# Mutations in a minibinder against the mRNA interferase YafQ

The target is the mRNA interferase YafQ from Lentilactobacillus.

Target sequence: MIRKRTKHFDHSLKKLIKMHYPVELIRIVLNAIDDQDEQLLKKAHDHALKNNWKGYRAFHPGRLAKANHHVLDNWVVIYTIDEDAIVLTLIDTGSHNIF

Starting binder sequence: MKPVSQMTKKELREEYGEEAAKLVGSINERARDVNDPEKEVTIDQIEDAIWAAEVLVDYLKDDVEETGSKSYKRQLKAAKELLKAYKARRKKAQ

The two are predicted to dock like this:
């Protein structure tokens, strides 16, 4: 899929880079989405969002980290895929408070 | 001149300022293996480093355009040099 990012996502990601988050894990999950790696996507808890976020999806890249760190468990990435599954757009990232 | 990917946080701070040292230093720490020319790395490890640097460049371009800040210009210069170093590493690995 073609990968796009919102300005808000990039702003949020810059904060996480400063905080030494393992941001490369995001790319690993995005590759798993392209490859339909169901096992990795289940581990990252990739899922559809509900209610006010209906039509969006989220995953938790921190669950792929080798060290189980509770701070990273709250780390979420929000994204959408268009109806034709051509474009994936990264919407936001951060702690659960971004909802 | 010494590549940004080879600079310490102290060198980054002296050359590009404190914020650039935090941003670029964080990527350098996470991409330690990619920064070592003697270390064998996968293409995916190099692409991970490139991806992080590209996000910084894109965001910092907007910051510079909006503010004209000398601090953001220094950060952007450091991020661009970092991206250049990782792209050169990718070319060598191909």
């Amino acid at each position: 899929m073609i990968r796009k990012r919102t300005k808000h996502f990039d702003h949020s990601l810059k904060k996480l880079i400063k905080m030494h988050y393992p941001v490369e894990l995001i790319r690993i999950v995005l590759n798993a989405i392209d490859d339909q790696d169901e096992q990795l996507l289940k581990k990252a808890h990739d899922h559809a969002l509900k209610n006010n976020w209906k039509g969006y999806r989220a995953f938790h890249p921190g669950r792929l980290a080798k060290a189980n760190h509770h701070v990273l468990d709250n780390w979420v990435v929000i994204y959408t895929i268009d109806e034709d599954a051509i474009v994936l757009t990264l919407i936001d990232t951060g702690s659960h408070n971004i909802f | 001149m010494k590549p940004v990917s080879q600079m310490t946080k102290k060198e980054l701070r002296e050359e590009y300022g404190e914020e650039a040292a935090k941003l670029v230093g964080s990527i350098n720490e996470r991409a330690r293996d990619v920064n070592d020319p003697e270390k064998e790395v996968t293409i995916d490890q190099i692409e991970d480093a490139i991806w992080a640097a590209e996000v910084l460049v894109d965001y910092l371009k907007d910051d510079v355009e909006e503010t004209g800040s000398k601090s953001y210009k220094r950060q952007l210069k450091a991020a661009k040099e970092l991206l250049k170093a990782y792209k050169a590493r990718r070319k060598k690995a191909q």

All structures and mutational effects described here are computed, not measured.

## Step 1: R30Y

The binder mutation R30Y decreases predicted affinity. In the parent, Arg30 on helix 2 lies against target Tyr21 and Pro22, hydrogen-bonds to the Tyr21 backbone and forms a salt bridge with target Glu24. The variant cannot be placed reliably, but losing that charge pair is a plausible cause.

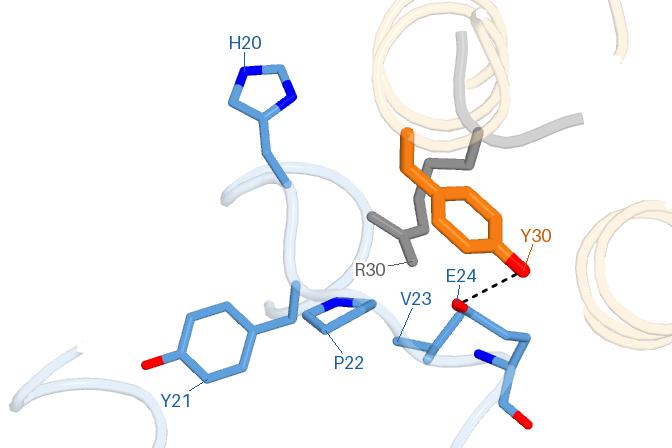
R30Y beside target residues His20 to Glu24, with the old side chain gray, the new one orange and the target blue. Throughout, dashed lines are the polar contacts of just the one model drawn; the description keeps to bonds found in a majority of the models.

## Step 2: E54F

Predicted affinity falls with E54F on helix 3. Binder Glu54 only grazes target Arg5, and the variant's binding mode is uncertain, so the contacts do not explain the loss.

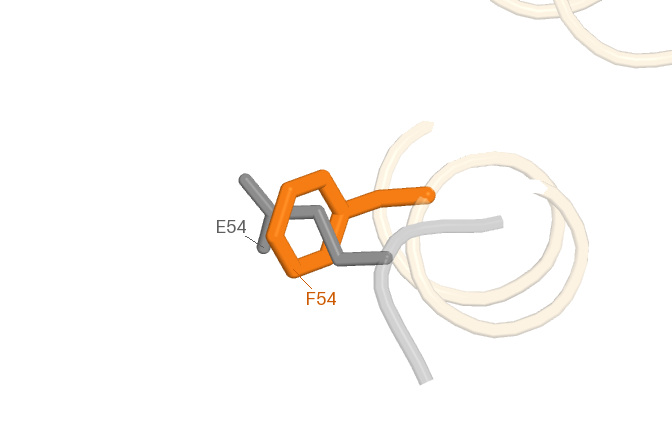
E54F, with no target residue near enough to be drawn.

## Step 3: R30L and D48Q

Together, R30L and D48Q lower predicted affinity. Binder Arg30 pairs with target Glu24, and Asp48 on helix 3 pairs with target Arg27. Neutral replacements cannot keep these salt bridges, although no dependable model emerges and neither mutation can be blamed alone.

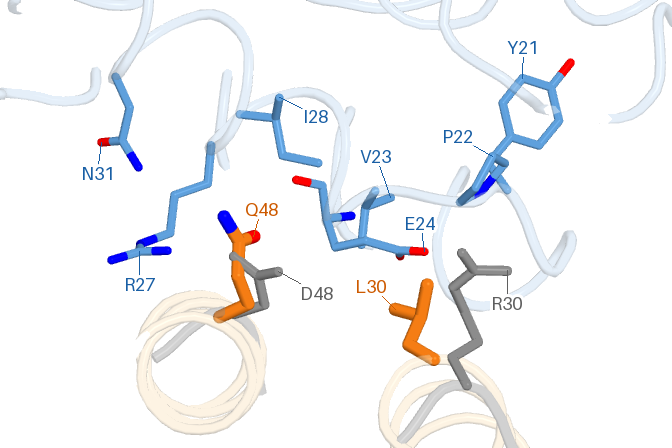
R30L and D48Q, overlaid on the parent's pose near target Pro22, Glu24 and Arg27.

## Step 4: L60F and D62E

Combining L60F and D62E on helix 3 decreases predicted affinity. Binder Leu60 and Asp62 make only marginal contact with target Lys14 and Lys7, respectively. These contacts offer little explanation, and the variant's placement is unresolved.

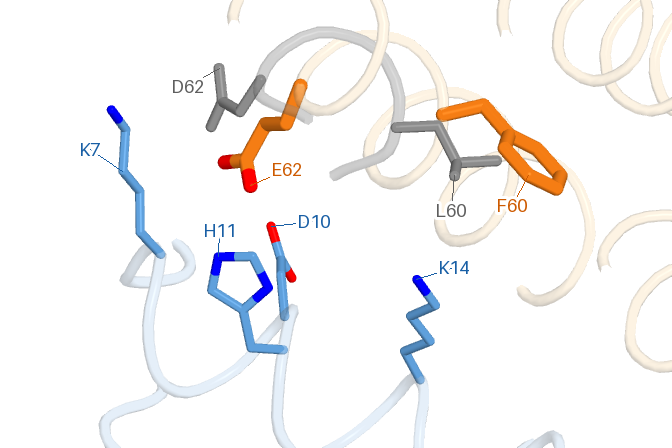
L60F and D62E near target Lys7, Asp10, His11 and Lys14.

## Step 5: L56E

With L56E, predicted affinity declines. Leu56 on binder helix 3 rests against target Ile17. A carboxylate probably suits this hydrophobic neighbor poorly, though the modelled complex is too uncertain to show it.

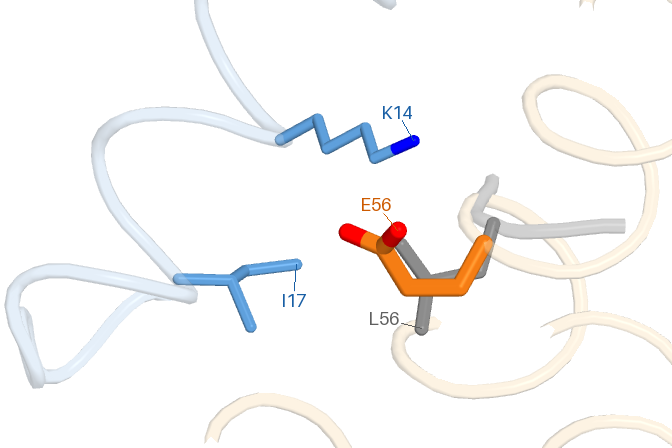
L56E near target Lys14 and Ile17.

## Step 6: D63E

D63E on helix 3 greatly increases predicted affinity, and the variant replaces the starting design as the parent. Binder Asp63 forms a salt bridge with target Lys14, whereas the longer Glu63 has no persistent partner.

The binder also shifts on the target. Its Trp51 gains packing against target Val23 and Glu24, and its Arg30 against Glu24. Meanwhile, binder Glu19 loses its salt bridge to target Lys18, binder Leu23 leaves target Lys14, and binder Ser26 loses its hydrogen bond to the backbone of target Ile17. The gain therefore seems to come from the new fit as a whole.

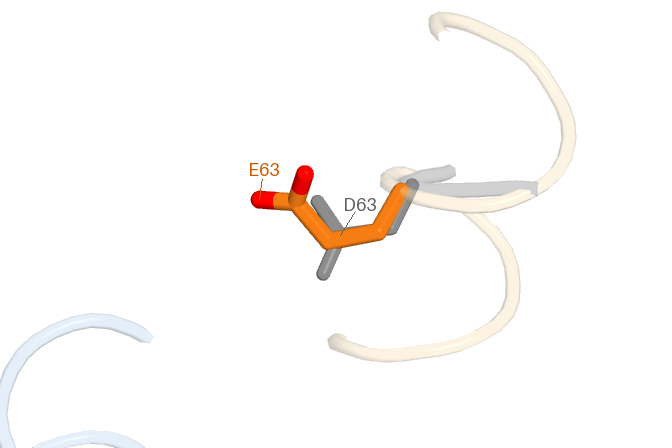
D63E, with the old binder overlaid on the new pose and no target residue near enough to be drawn.

## Step 7: D48N and V55L

The helix 3 pair D48N and V55L raises predicted affinity sharply, and both mutations are carried forward. Binder Asn48 exchanges the aspartate's salt bridge with target Arg27 for a hydrogen bond, stays against target Glu24 and adds contact with Ile28. A neutral amide may be easier to accommodate beside the acidic Glu24.

Binder Leu55 keeps the valine's hydrophobic contacts with target Leu13 and Val23 but gives up Ile17. Elsewhere, binder Leu23 and Trp51 lose contact with target Lys18 and Leu13, respectively, and a backbone hydrogen bond from binder Asp44 to target Arg27 disappears. The contributions of the two mutations cannot be separated.

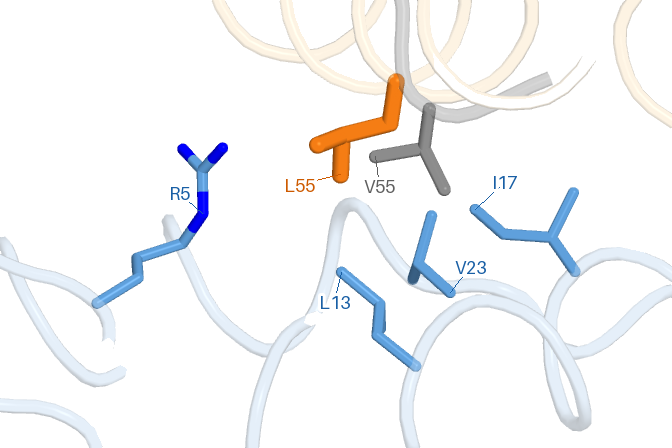
V55L among target Arg5, Leu13, Ile17 and Val23.

## Step 8: A52F

A52F causes a large decrease in predicted affinity. Ala52 on binder helix 3 sits directly against target Glu24, where there is probably no room for a phenyl ring. No reliable structure of the variant is available to confirm this.

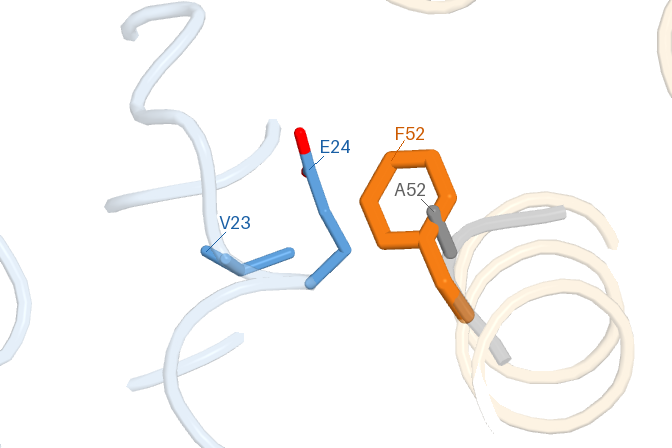
A52F beside target Val23 and Glu24.

## Step 9: R30H and D44L

When R30H and D44L are combined, predicted affinity drops steeply. Binder Arg30 forms a salt bridge with target Glu24, as does Asp44 on helix 3 with target Arg27. The shorter, mostly neutral histidine and the nonpolar leucine are unlikely to replace these interactions, but the variant's placement is uncertain and either mutation could be responsible.

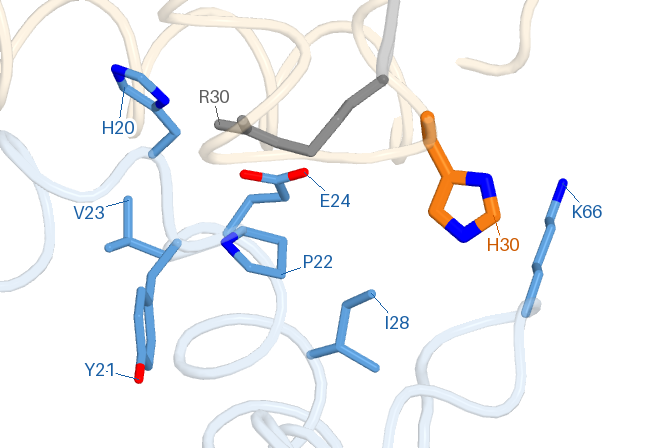
R30H, overlaid on the parent's pose near target Tyr21, Pro22 and Glu24.

## Step 10: K22T and Y59H

K22T with Y59H strongly reduces predicted affinity. Lys22 on binder helix 2 lies against target His20, which the shorter threonine hardly reaches. On helix 3, His59 retains the tyrosine's contacts with target Lys14, Ile17 and Lys18, but binder Asp62 loses its salt bridge to Lys14. Smaller side chains may cover this region less well, though neither mutation is tested alone.

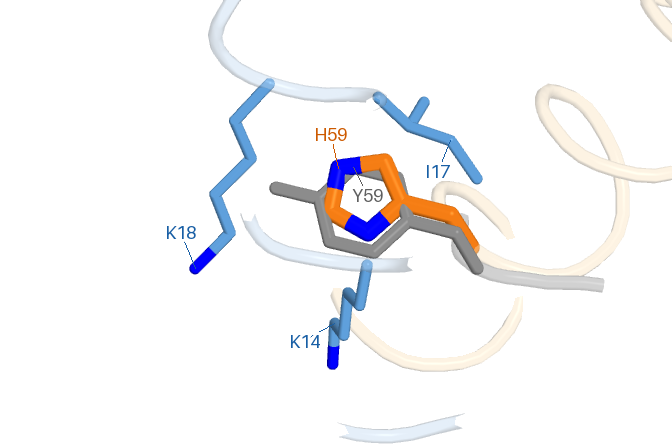
Y59H against target Lys14, Ile17 and Lys18.

## Step 11: S26R and D62N

The S26R and D62N variant has much lower predicted affinity than the parent. Ser26 on binder helix 2 only brushes target His20, while binder Asp62 pairs with target Lys14. Both mutations make the binder more positive near a lysine-bearing stretch of the target, which may be unfavorable, but no trustworthy binding mode is found.

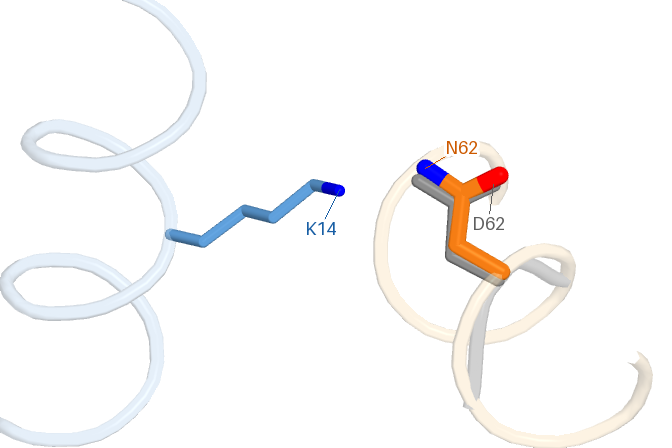
D62N beside target Lys14.

## Step 12: R30Y

On the current parent, R30Y decreases predicted affinity markedly. Binder Arg30 now lies along target Pro22 and Glu24 and still forms its salt bridge with the latter. As in step 1, the tyrosine variant cannot be positioned with confidence, consistent with a preference for a long, positive side chain.

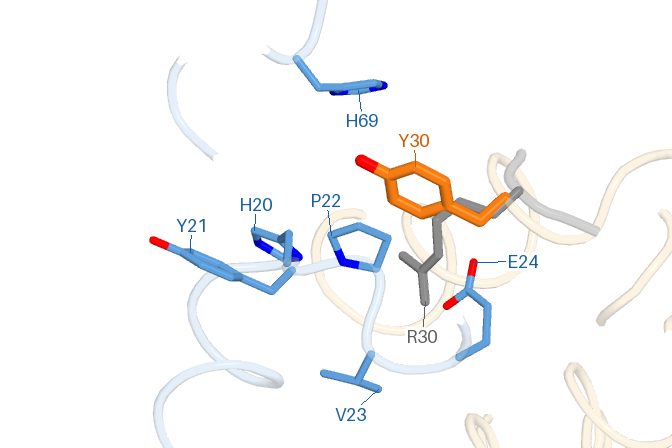
R30Y near target residues His20 to Glu24 and His69.

## Step 13: L23Y and I46L

Introducing L23Y and I46L lowers predicted affinity. Tyr23 on binder helix 2 keeps the leucine's contact with target His20 and also reaches Lys18. Position 46 on helix 3 has no lasting target contact before or after, so the contacts leave the decrease unexplained.

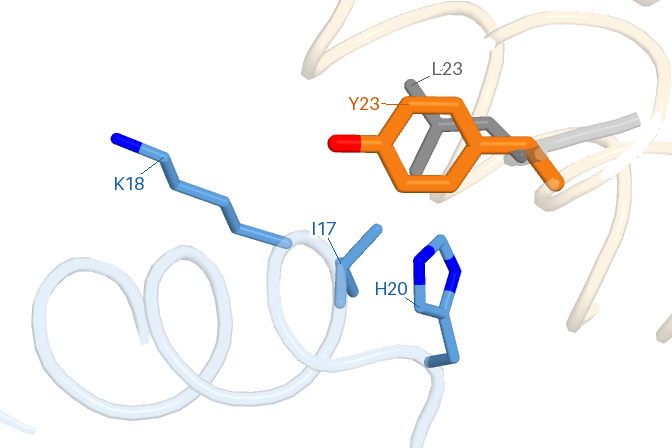
L23Y near target Ile17, Lys18 and His20.

## Step 14: S26D and L56F

S26D and L56F together produce a large fall in predicted affinity. Binder residue 26 remains at the fringe of target His20, while binder Phe56 settles against target Ile17, which the leucine only skims. However, binder Lys22 and Asn48 lose their packing against target His20 and Glu24, respectively. The added bulk or the new charge may disturb the wider fit.

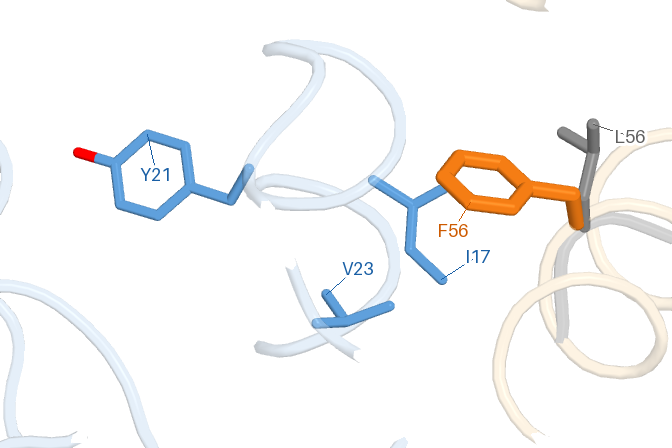
L56F near target Ile17, Tyr21 and Val23.

## Step 15: N48Y

Predicted affinity decreases sharply with N48Y. Binder Asn48 fits against target Glu24 and Ile28 while hydrogen-bonding to Arg27. Tyrosine is probably too large for this site, although the variant yields no dependable complex.

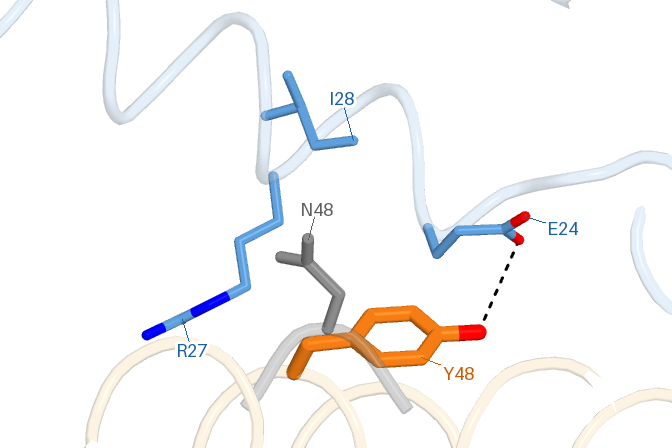
N48Y among target Glu24, Arg27 and Ile28.

## Step 16: W51F

W51F on helix 3 increases predicted affinity and is kept in the parent. Binder Phe51 preserves the tryptophan's packing against target Val23, Glu24 and Arg27 but no longer reaches Ile26. No new contact accounts for the gain; the smaller ring may simply fit this surface better.

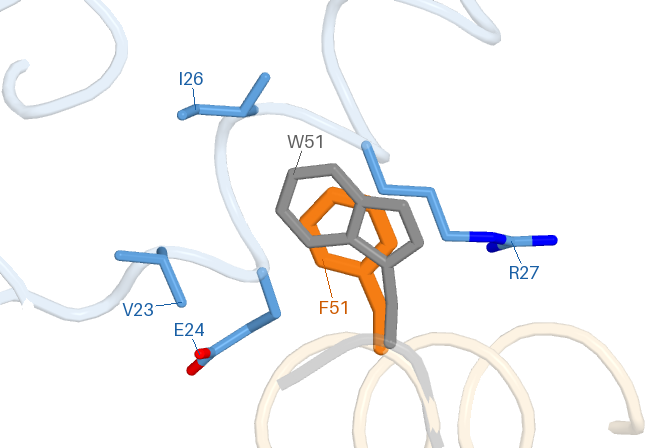
W51F against target Val23, Glu24, Ile26 and Arg27.

## Step 17: E47L

E47L leaves predicted affinity essentially unchanged and is not retained. Both glutamate and leucine at this helix 3 position lie against target Arg27, suggesting that the contact does not depend on charge.

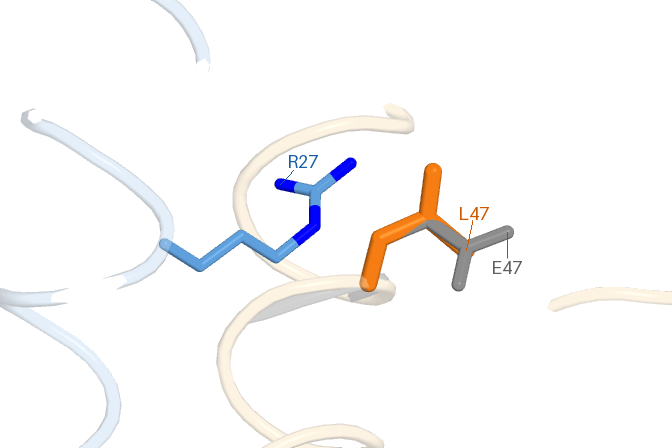
E47L beside target Arg27.

## Step 18: F51V

With F51V, predicted affinity falls steeply. Binder Val51 still touches target Glu24 and Arg27 but loses Val23. Binder Arg30 and Leu55 also lose packing against target Glu24 and Leu13, respectively. Although phenylalanine outperforms the larger tryptophan, valine appears too small to fill the site.

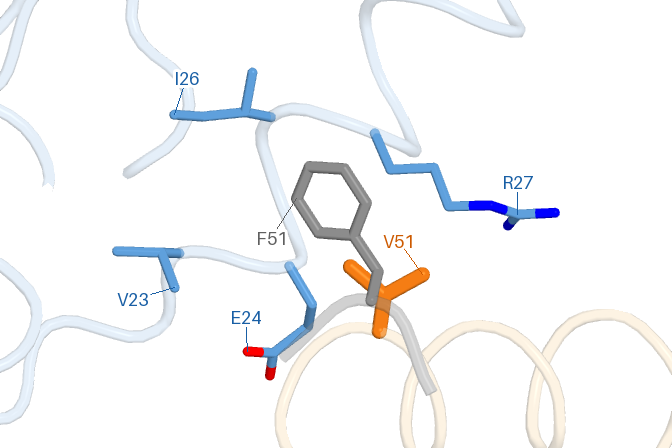
F51V near target Val23, Glu24, Ile26 and Arg27.

## Step 19: L56H and Y59D

Pairing L56H with Y59D greatly decreases predicted affinity. Binder Leu56 makes only glancing contact with target Ile17, whereas binder Tyr59 spans target Lys14, Ile17 and Lys18. Aspartate complements the lysines in charge but lacks the ring's packing surface. That may explain the loss, though the variant's placement is uncertain and His56 could contribute.

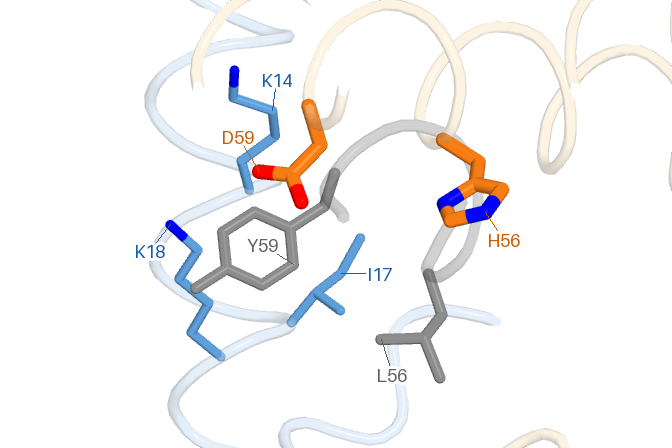
L56H and Y59D near target Lys14, Ile17 and Lys18.

## Final design: D48N, W51F, V55L and D63E

The best design is the variant from step 16. Its interface is modelled with confidence, and its predicted affinity is far higher than that of the starting binder.

Final binder sequence: MKPVSQMTKKELREEYGEEAAKLVGSINERARDVNDPEKEVTIDQIENAIFAAELLVDYLKDEVEETGSKSYKRQLKAAKELLKAYKARRKKAQ

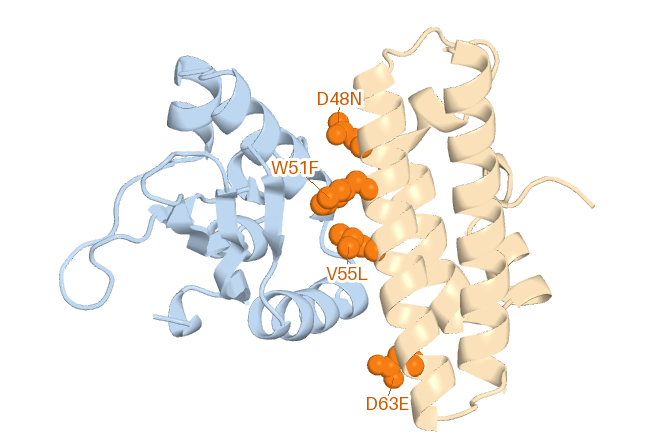
The final complex, with the target pale blue, the binder pale orange and the side chains changed by D48N, W51F, V55L and D63E as orange spheres.

## What the predictions favor against YafQ

The predictions favor a closely fitted face on binder helix 3. Phenylalanine at 51 and leucine at 55 share target Val23, with the leucine also covering target Leu13. A compact amide at 48 and a small residue at 52 suit the surface around target Glu24, while tyrosine at 59 covers target Lys14, Ile17 and Lys18. From helix 2, Lys22 and Leu23 rest against target His20.

Complementary charges surround this packing: binder Arg30 with target Glu24, binder Asp44 with target Arg27, and binder Asp62 with target Lys14. Of these, only Arg30 is tested alone. Glutamate is preferred over aspartate at 63, apparently through its effect on the overall fit, and position 47 tolerates leucine.

The predictions disfavor replacing Arg30, placing aromatic rings at 48, 52 or 54, and shrinking residue 51 to valine. Every variant that replaces Leu56 or Tyr59 also fares worse, mostly as part of a double mutation, so both are best retained.